Q: The target is the flagellar assembly protein FliW: MSAIRFVSPPPGLEPLADFELSPVDGAAGLFTLASAERPEIRLFTLDAERHLPGYSPELPDDRAVELGIETADQAQLLVVVTPSLQGSTVNLLAPVIVNRLTGAALQLVLDDDAFPVRAELAALAGA

The starting binder is a nanobody: EVQLVESGGGVVQPGGSLRLSCVASRISFIAIPFAWYRQTPGNQRDWLATIDFFDSTNYADSVKGRFTVSRDNAKNTVYLQMNSLRPEDTALYYCRDVLFGYWGQGTLVTVSS

In silico complex, binder last:
Amino acid sequence: MSAIRFVSPPPGLEPLADFELSPVDGAAGLFTLASAERPEIRLFTLDAERHLPGYSPELPDDRAVELGIETADQAQLLVVVTPSLQGSTVNLLAPVIVNRLTGAALQLVLDDDAFPVRAELAALAGA
Amino acid sequence: EVQLVESGGGVVQPGGSLRLSCVASRISFIAIPFAWYRQTPGNQRDWLATIDFFDSTNYADSVKGRFTVSRDNAKNTVYLQMNSLRPEDTALYYCRDVLFGYWGQGTLVTVSS
């Protein structure tokens, strides 16, 4: 379990900024991200380094400074999973970037056409 | 609200088999992780098995090769097939909704000669 503090609230979750990132037993690289302020607000997130080889969005320099990230290995890249009846999807357009050392985080909305907001999880993870 | 109901527990001889079921309401089982745990008196709940978003399964070393987790999304049911049961497998068995942390009431498994 790791404390996460968003430097600004994730889009759609204003004003929530304090979260807890908890590993899922028996599912390496899968985490729950739960609001410390409103515990009923809970999301699944996947570690992209483990589960999405080839997904390597650029972190703009001003965002890296805001997060206190000085080297690439300090950055943890998470993508939000949306469960659904049609199959679960991941948001590749807006990853969550976490400073591994401090827990500072932001949800970065990438430039359009780079990645879809609803990518089919089963197709991506099988690669 | 999510309700989880475990069933299929009972008394079995060493070397025997049981299949546990966990029926859930209000949850899409399509790619939602579920996990099985067990607990003996005076001890913490021990993780046993997880089925994840990819239908991949992982097991605690103590049960690997003997237990199999599966699910049937049409029936909103997660299963734990337990083979080659040993006296140390005697416990109260729980399924868990991993996202919200809900627990079922548990189903008792007793392995004795």

Where do they meet?

A: The site includes FliW's Val24 to Ala28 loop, hydrophobic strand residues such as Leu30 and Phe44, the Pro83 to Leu85 loop, and nearby helices. Nanobody numbering is sequential. All structures and binding outcomes here are computed estimates, not measurements.

Q: In the first round, do valine in place of Ser28 and phenylalanine in place of Val98 favour binding?

A: They make no predicted difference. In CDR3, Phe98 keeps target Val24 and adds Phe44, while in CDR1, Val28 loses a faint contact with target Leu85. Neither substitution is kept.

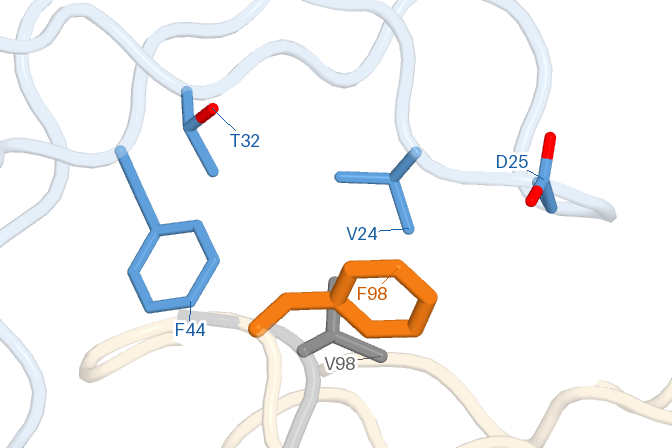
Phenylalanine (orange) in place of Val98 (gray), with target Val24, Asp25 and Phe44 (blue). These views use one predicted model apiece and draw its polar contacts as dashes; the text follows the consensus of the predictions, so the two can differ.

Q: What is the net effect of phenylalanine in place of Asn58?

A: A large predicted loss. Asn58, in CDR2, hydrogen-bonds to the backbone of target Gly26. A phenyl ring cannot, which may explain why no reliable pose emerges.

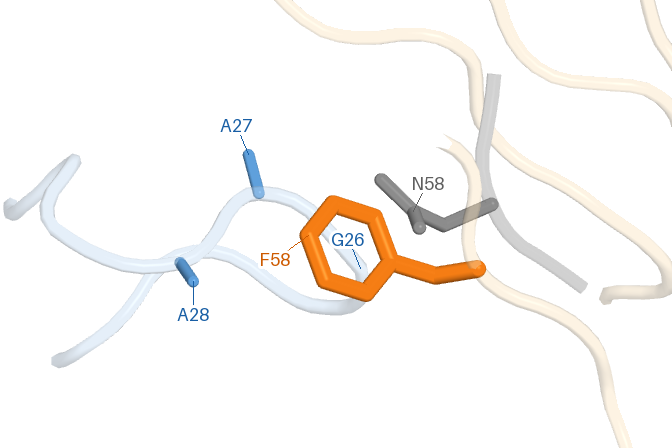
Phenylalanine in place of Asn58, with target Gly26, Ala27 and Ala28.

Q: What's the verdict on leucine in place of Val98?

A: Favourable: stronger predicted binding, making this the current lead. Both side chains touch target Val24, but the pose shifts: binder Ala31 meets target Ala122, and binder Ile30 leaves target Leu85. The benefit may come from this reseating.

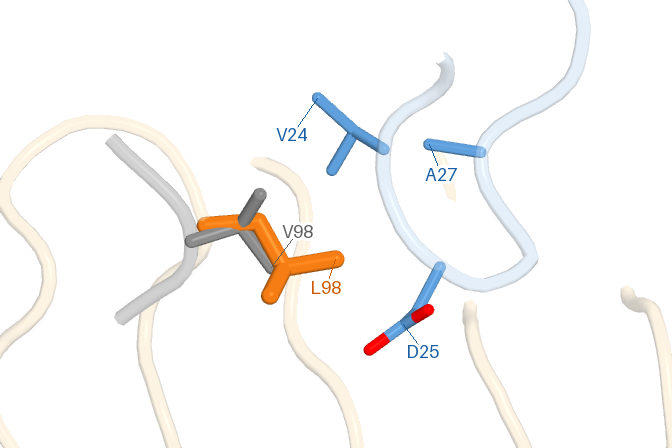
Leucine in place of Val98, with target Val24, Asp25 and Ala27, the old binder overlaid on the new pose.

Q: Could glutamate in place of Ser56 and leucine in place of Phe100 tighten the hold?

A: Yes, the modelled hold is tighter, and both are kept. Ser56 has no steady partner, whereas Glu56 forms a salt bridge with target Arg50. Leu100 covers target Pro83, Ser84 and Leu85, as phenylalanine does. The charge pair is a plausible cause, but this round cannot separate the substitutions.

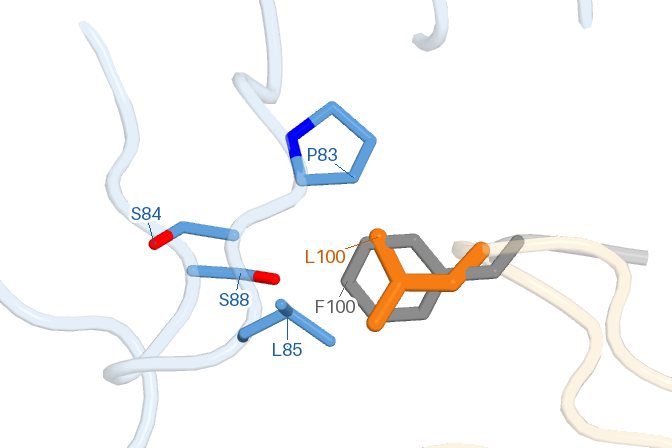
Leucine in place of Phe100, with target Pro83, Ser84 and Leu85.

Q: Does aspartate in place of Asn58 do anything?

A: Yes, it weakens predicted binding. Asp58 still rests against target Gly26 but loses the hydrogen bond, suggesting that the backbone there needs asparagine's amide as a donor.

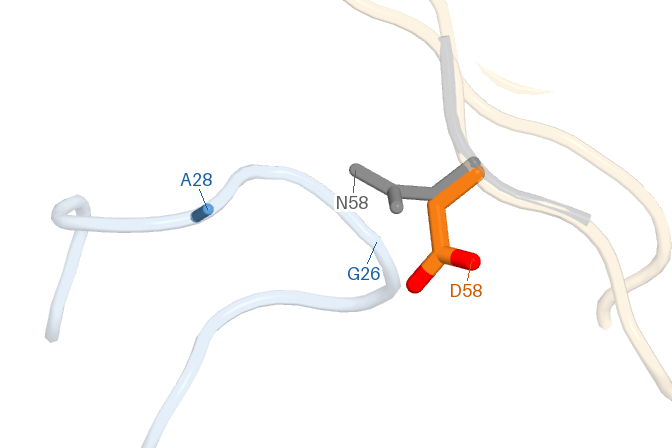
Aspartate in place of Asn58, with target Gly26 and Ala28.

Q: Do glutamine in place of Thr50 and tryptophan in place of Leu99 favour binding?

A: They strongly disfavour it in the prediction, leaving no credible pose. Thr50 hydrogen-bonds to target Asp25's backbone, and Leu99 sits against target Leu30, Phe44, Val81 and Pro83. Either larger replacement might crowd its site.

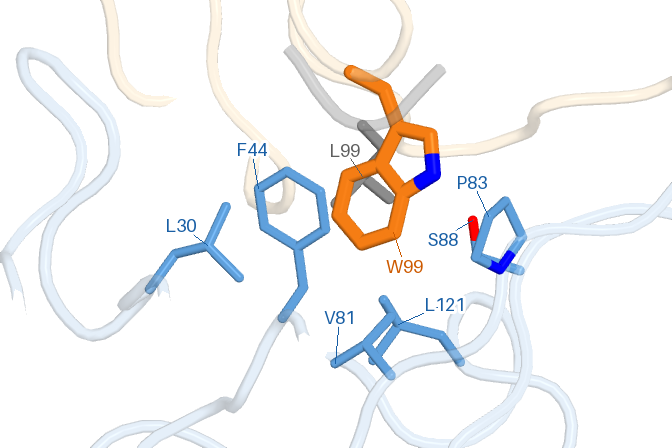
Tryptophan in place of Leu99, with target Leu30, Phe44, Val81 and Pro83.

Q: What is the net effect of isoleucine in place of Pro33 and lysine in place of Leu99?

A: A large computed loss, with a shifted pose. Pro33 only grazes the target, while Ile33 reaches its Val24, Leu30 and Phe44. Lys99, however, retains only target Phe44. A charge probably suits this hydrophobic patch poorly, though either substitution could contribute.

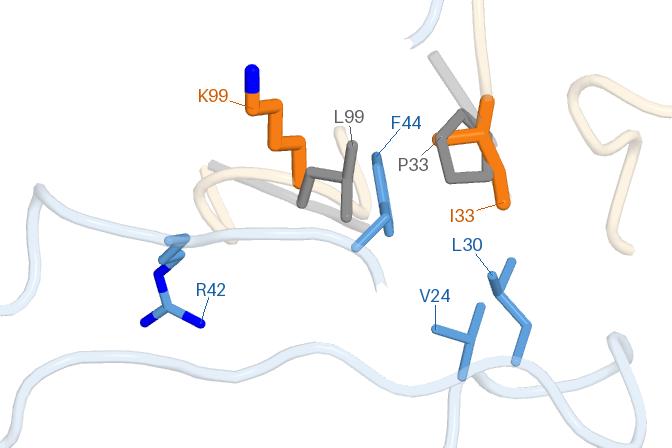
Lysine in place of Leu99 and isoleucine in place of Pro33, with target Val24, Leu30, Arg42 and Phe44, the old binder overlaid on the new pose.

Q: What's the verdict on phenylalanine in place of Leu99?

A: Indifferent: no real predicted change, so Leu99 stays. The ring keeps leucine's partners and adds target Ser88 and Leu121, but binder Tyr37 loses contact with target Asp25, perhaps offsetting that.

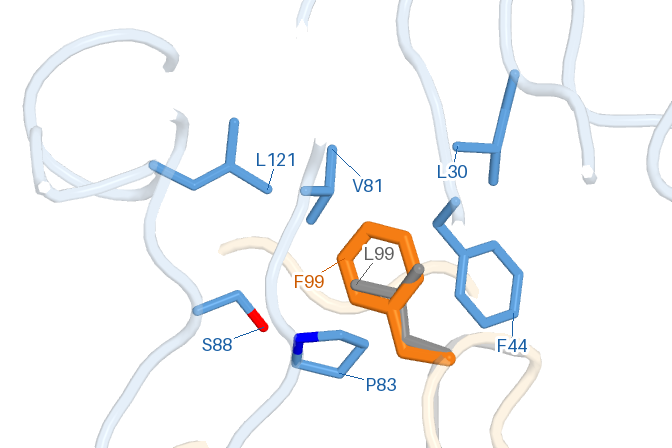
Phenylalanine in place of Leu99, with target Leu30, Phe44, Ser88 and Leu121.

Q: Could leucine in place of Ile27 tighten the hold?

A: No, the expected hold stays similar, and Ile27 remains. Both isomers offer a hydrophobic surface to target Leu85.

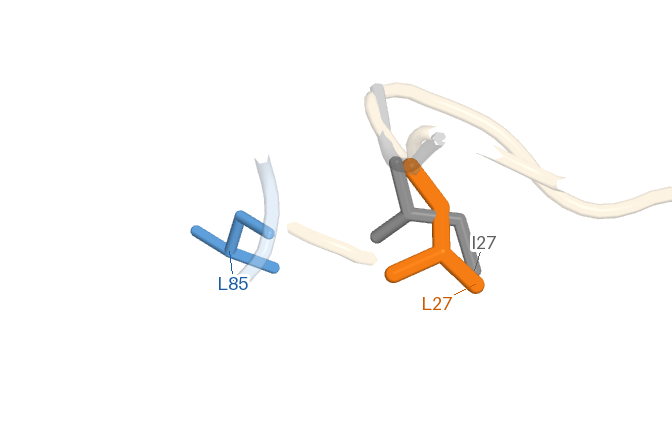
Leucine in place of Ile27, with target Leu85.

Q: Do leucine in place of Pro33 and arginine in place of Glu56 do anything?

A: Yes, they greatly weaken predicted binding. Arg56 hydrogen-bonds to target Arg50's backbone, but trades the salt bridge for neighbouring positive charges. Leu33 settles against target Ala27 and Leu30, while binder Ala31 loses target Leu121. Repulsion is a likely factor, though not isolated.

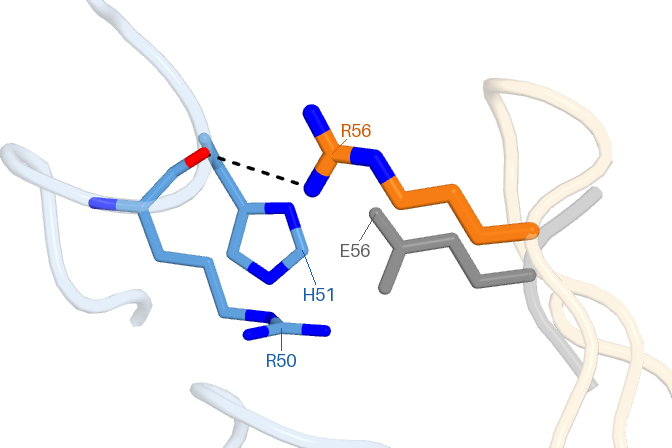
Arginine in place of Glu56, with target Arg50 and His51.

Q: Does proline in place of Phe53 favour binding?

A: It does in the prediction, and joins the current lead. Phe53 touches target Leu30, Leu46 and Leu121. Proline keeps only Leu121, but binder Phe54 now reaches target Leu46. The small, rigid residue may help position its aromatic neighbour.

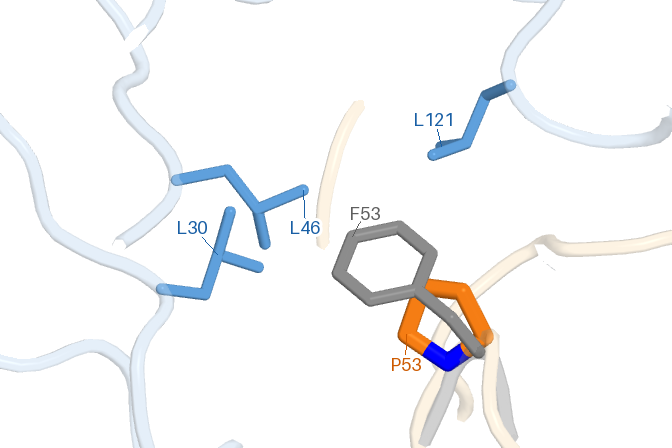
Proline in place of Phe53, with target Leu30, Leu46 and Leu121.

Q: What is the net effect of arginine in place of Asp52 and methionine in place of Phe54?

A: A large predicted loss. In the current lead, Asp52 touches target Ala27, and Phe54 nestles among target Leu46, His51, Leu121 and Ala125. The variant has no dependable pose, so contacts cannot show whether charge reversal or ring removal is responsible.

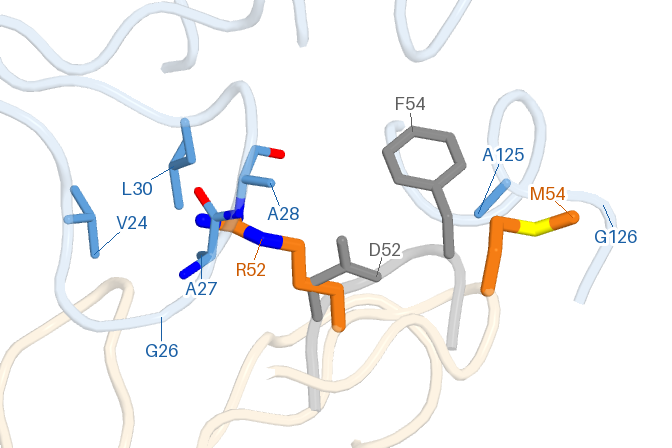
Methionine in place of Phe54 and arginine in place of Asp52, overlaid on the earlier pose, with target Ala27, Leu30 and Ala125.

Q: What's the verdict on tyrosine in place of both Thr50 and Asn58?

A: Unfavourable: far weaker predicted binding, with no trustworthy pose. The original small polar residues hydrogen-bond to the backbone of target Asp25 and Gly26, and bulky rings probably cannot fit so close.

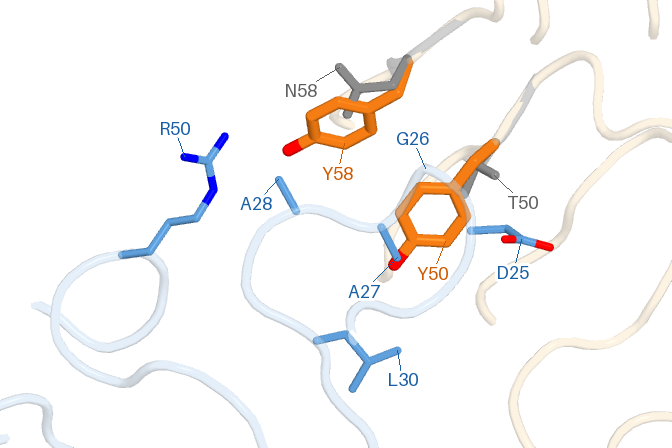
Tyrosines in place of Thr50 and Asn58, overlaid on the earlier pose, with target Asp25, Gly26 and Ala27.

Q: Could leucine in place of Phe54 tighten the hold?

A: No, the modelled hold is much looser. Leu54 merely brushes target Arg50 and His51, giving up the ring's hydrophobic partners, and binder Ile27, Ser28 and Asp52 lose contacts too. Hydrophobicity alone seems insufficient without the ring's reach and shape.

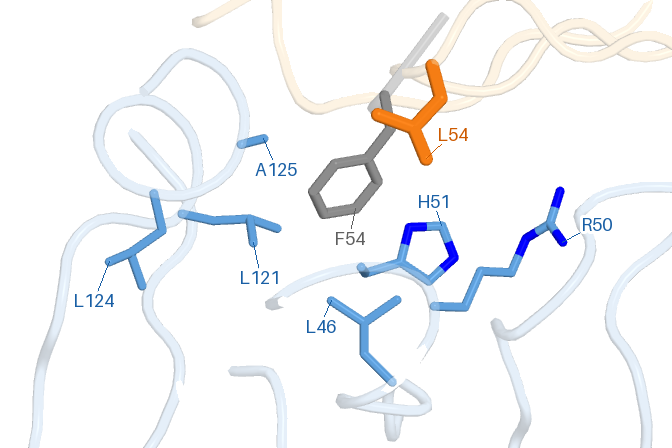
Leucine in place of Phe54, with target Leu46, His51, Leu121 and Ala125.

Q: Does valine in place of Ile30 do anything?

A: Not really, it is predicted to be neutral, and Ile30 stays. Both touch target Ala122, so the extra carbon appears dispensable.

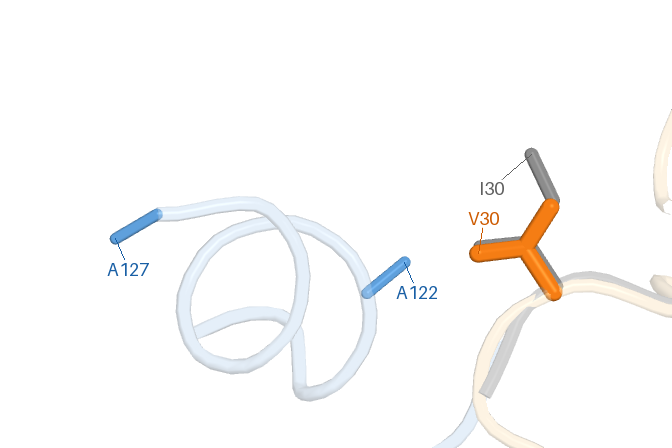
Valine in place of Ile30, with target Ala122 and Ala127.

Q: Does threonine in place of Phe54 favour binding?

A: It is computed to disfavour it strongly. Of the ring's partners, Thr54 only skims target His51, and binder Ile30 loses target Ala122. A short, polar side chain presumably leaves the pocket unfilled.

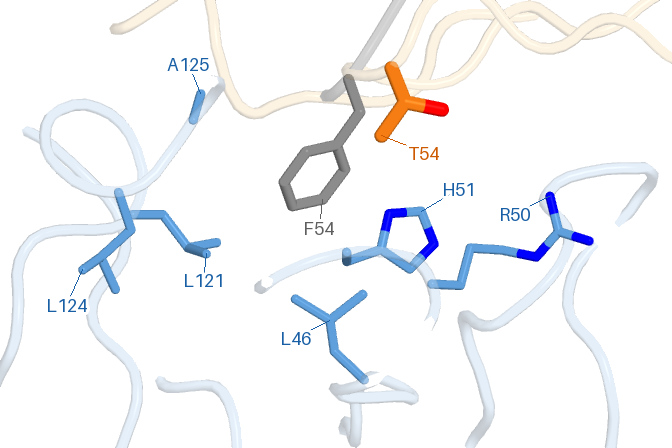
Threonine in place of Phe54, with target Leu46, His51, Leu121 and Ala125.

Q: What is the net effect of leucine in place of Phe54 and tyrosine in place of Leu100?

A: A large predicted loss, without a reliable pose. Leu54 alone is already very damaging, so this says little about tyrosine against the target's Pro83 to Leu85 loop.

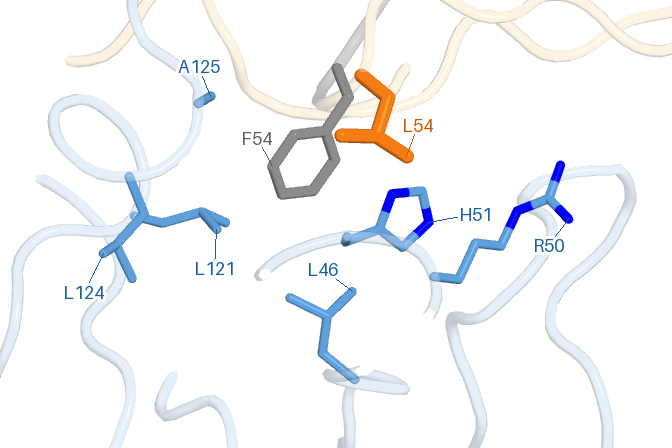
Leucine in place of Phe54, overlaid on the earlier pose, with target Leu46, His51 and Leu121.

Q: What's the verdict on tryptophan in place of Leu99 by itself?

A: Unfavourable: weaker expected binding. Trp99 keeps leucine's partners and adds target Val24, and binder Ala31 and Leu100 gain contacts. Yet binder Val2, Ile27 and Ser28 all let go of target Leu85, breaking a backbone hydrogen bond. The larger ring may fit only at that loop's expense.

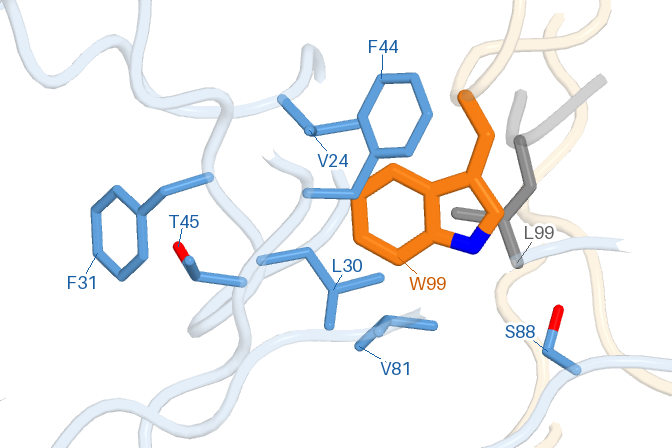
Tryptophan in place of Leu99, with target Val24, Leu30, Phe44 and Val81.

Q: Could leucine in place of Ile27 together with phenylalanine in place of Leu99 tighten the hold?

A: Yes, the predicted hold is tighter, and both are kept. Phe99 again adds target Ser88 and Leu121, while Leu27 only grazes target Leu85. Each is neutral alone in the earlier lead lacking Pro53, and the contacts don't settle whether the pairing or that changed background matters.

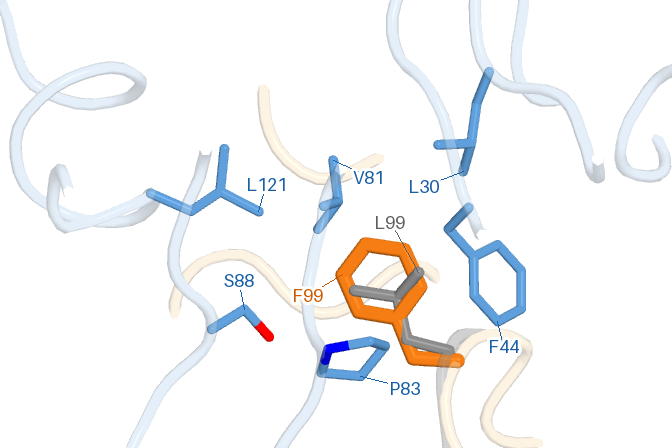
Phenylalanine in place of Leu99, with target Leu30, Phe44, Ser88 and Leu121.

Q: Which design is best overall?

A: The one carrying Leu27, Pro53, Glu56, Leu98, Phe99 and Leu100: EVQLVESGGGVVQPGGSLRLSCVASRLSFIAIPFAWYRQTPGNQRDWLATIDPFDETNYADSVKGRFTVSRDNAKNTVYLQMNSLRPEDTALYYCRDLFLGYWGQGTLVTVSS

It is predicted to bind far better than the starting nanobody, with a confidently modelled interface.

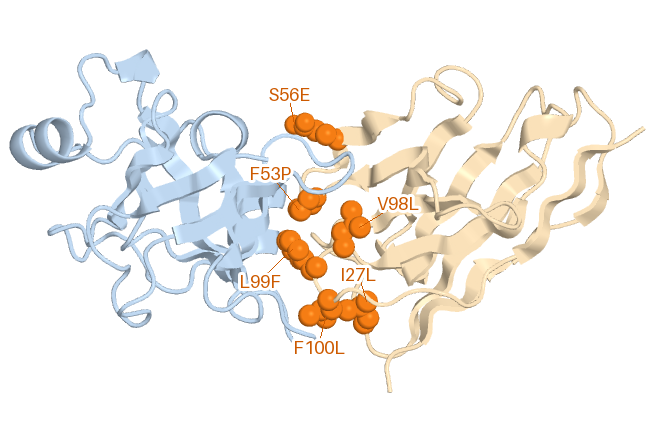
The whole final complex, with FliW pale blue, the binder pale orange and the substituted side chains as orange spheres.

Q: So what does FliW want from a binder?

A: The predictions favour two hydrophobic anchors. Binder position 54 prefers phenylalanine against target Leu46, His51 and Ala125, with proline preceding it. Position 99 suits leucine or phenylalanine against target Leu30, Phe44, Val81 and Pro83, flanked by leucines at 98 and 100.

They also favour small polar residues, binder Thr50 and Asn58, bonding to the backbone of target Asp25 and Gly26, and probably an acid at 56 facing target Arg50.

They argue against shrinking Phe54, bulk at 50 or 58, aspartate at 58 and tryptophan at 99. Positive charge at 52, 56 or 99 also looks risky, though that evidence comes only from paired substitutions.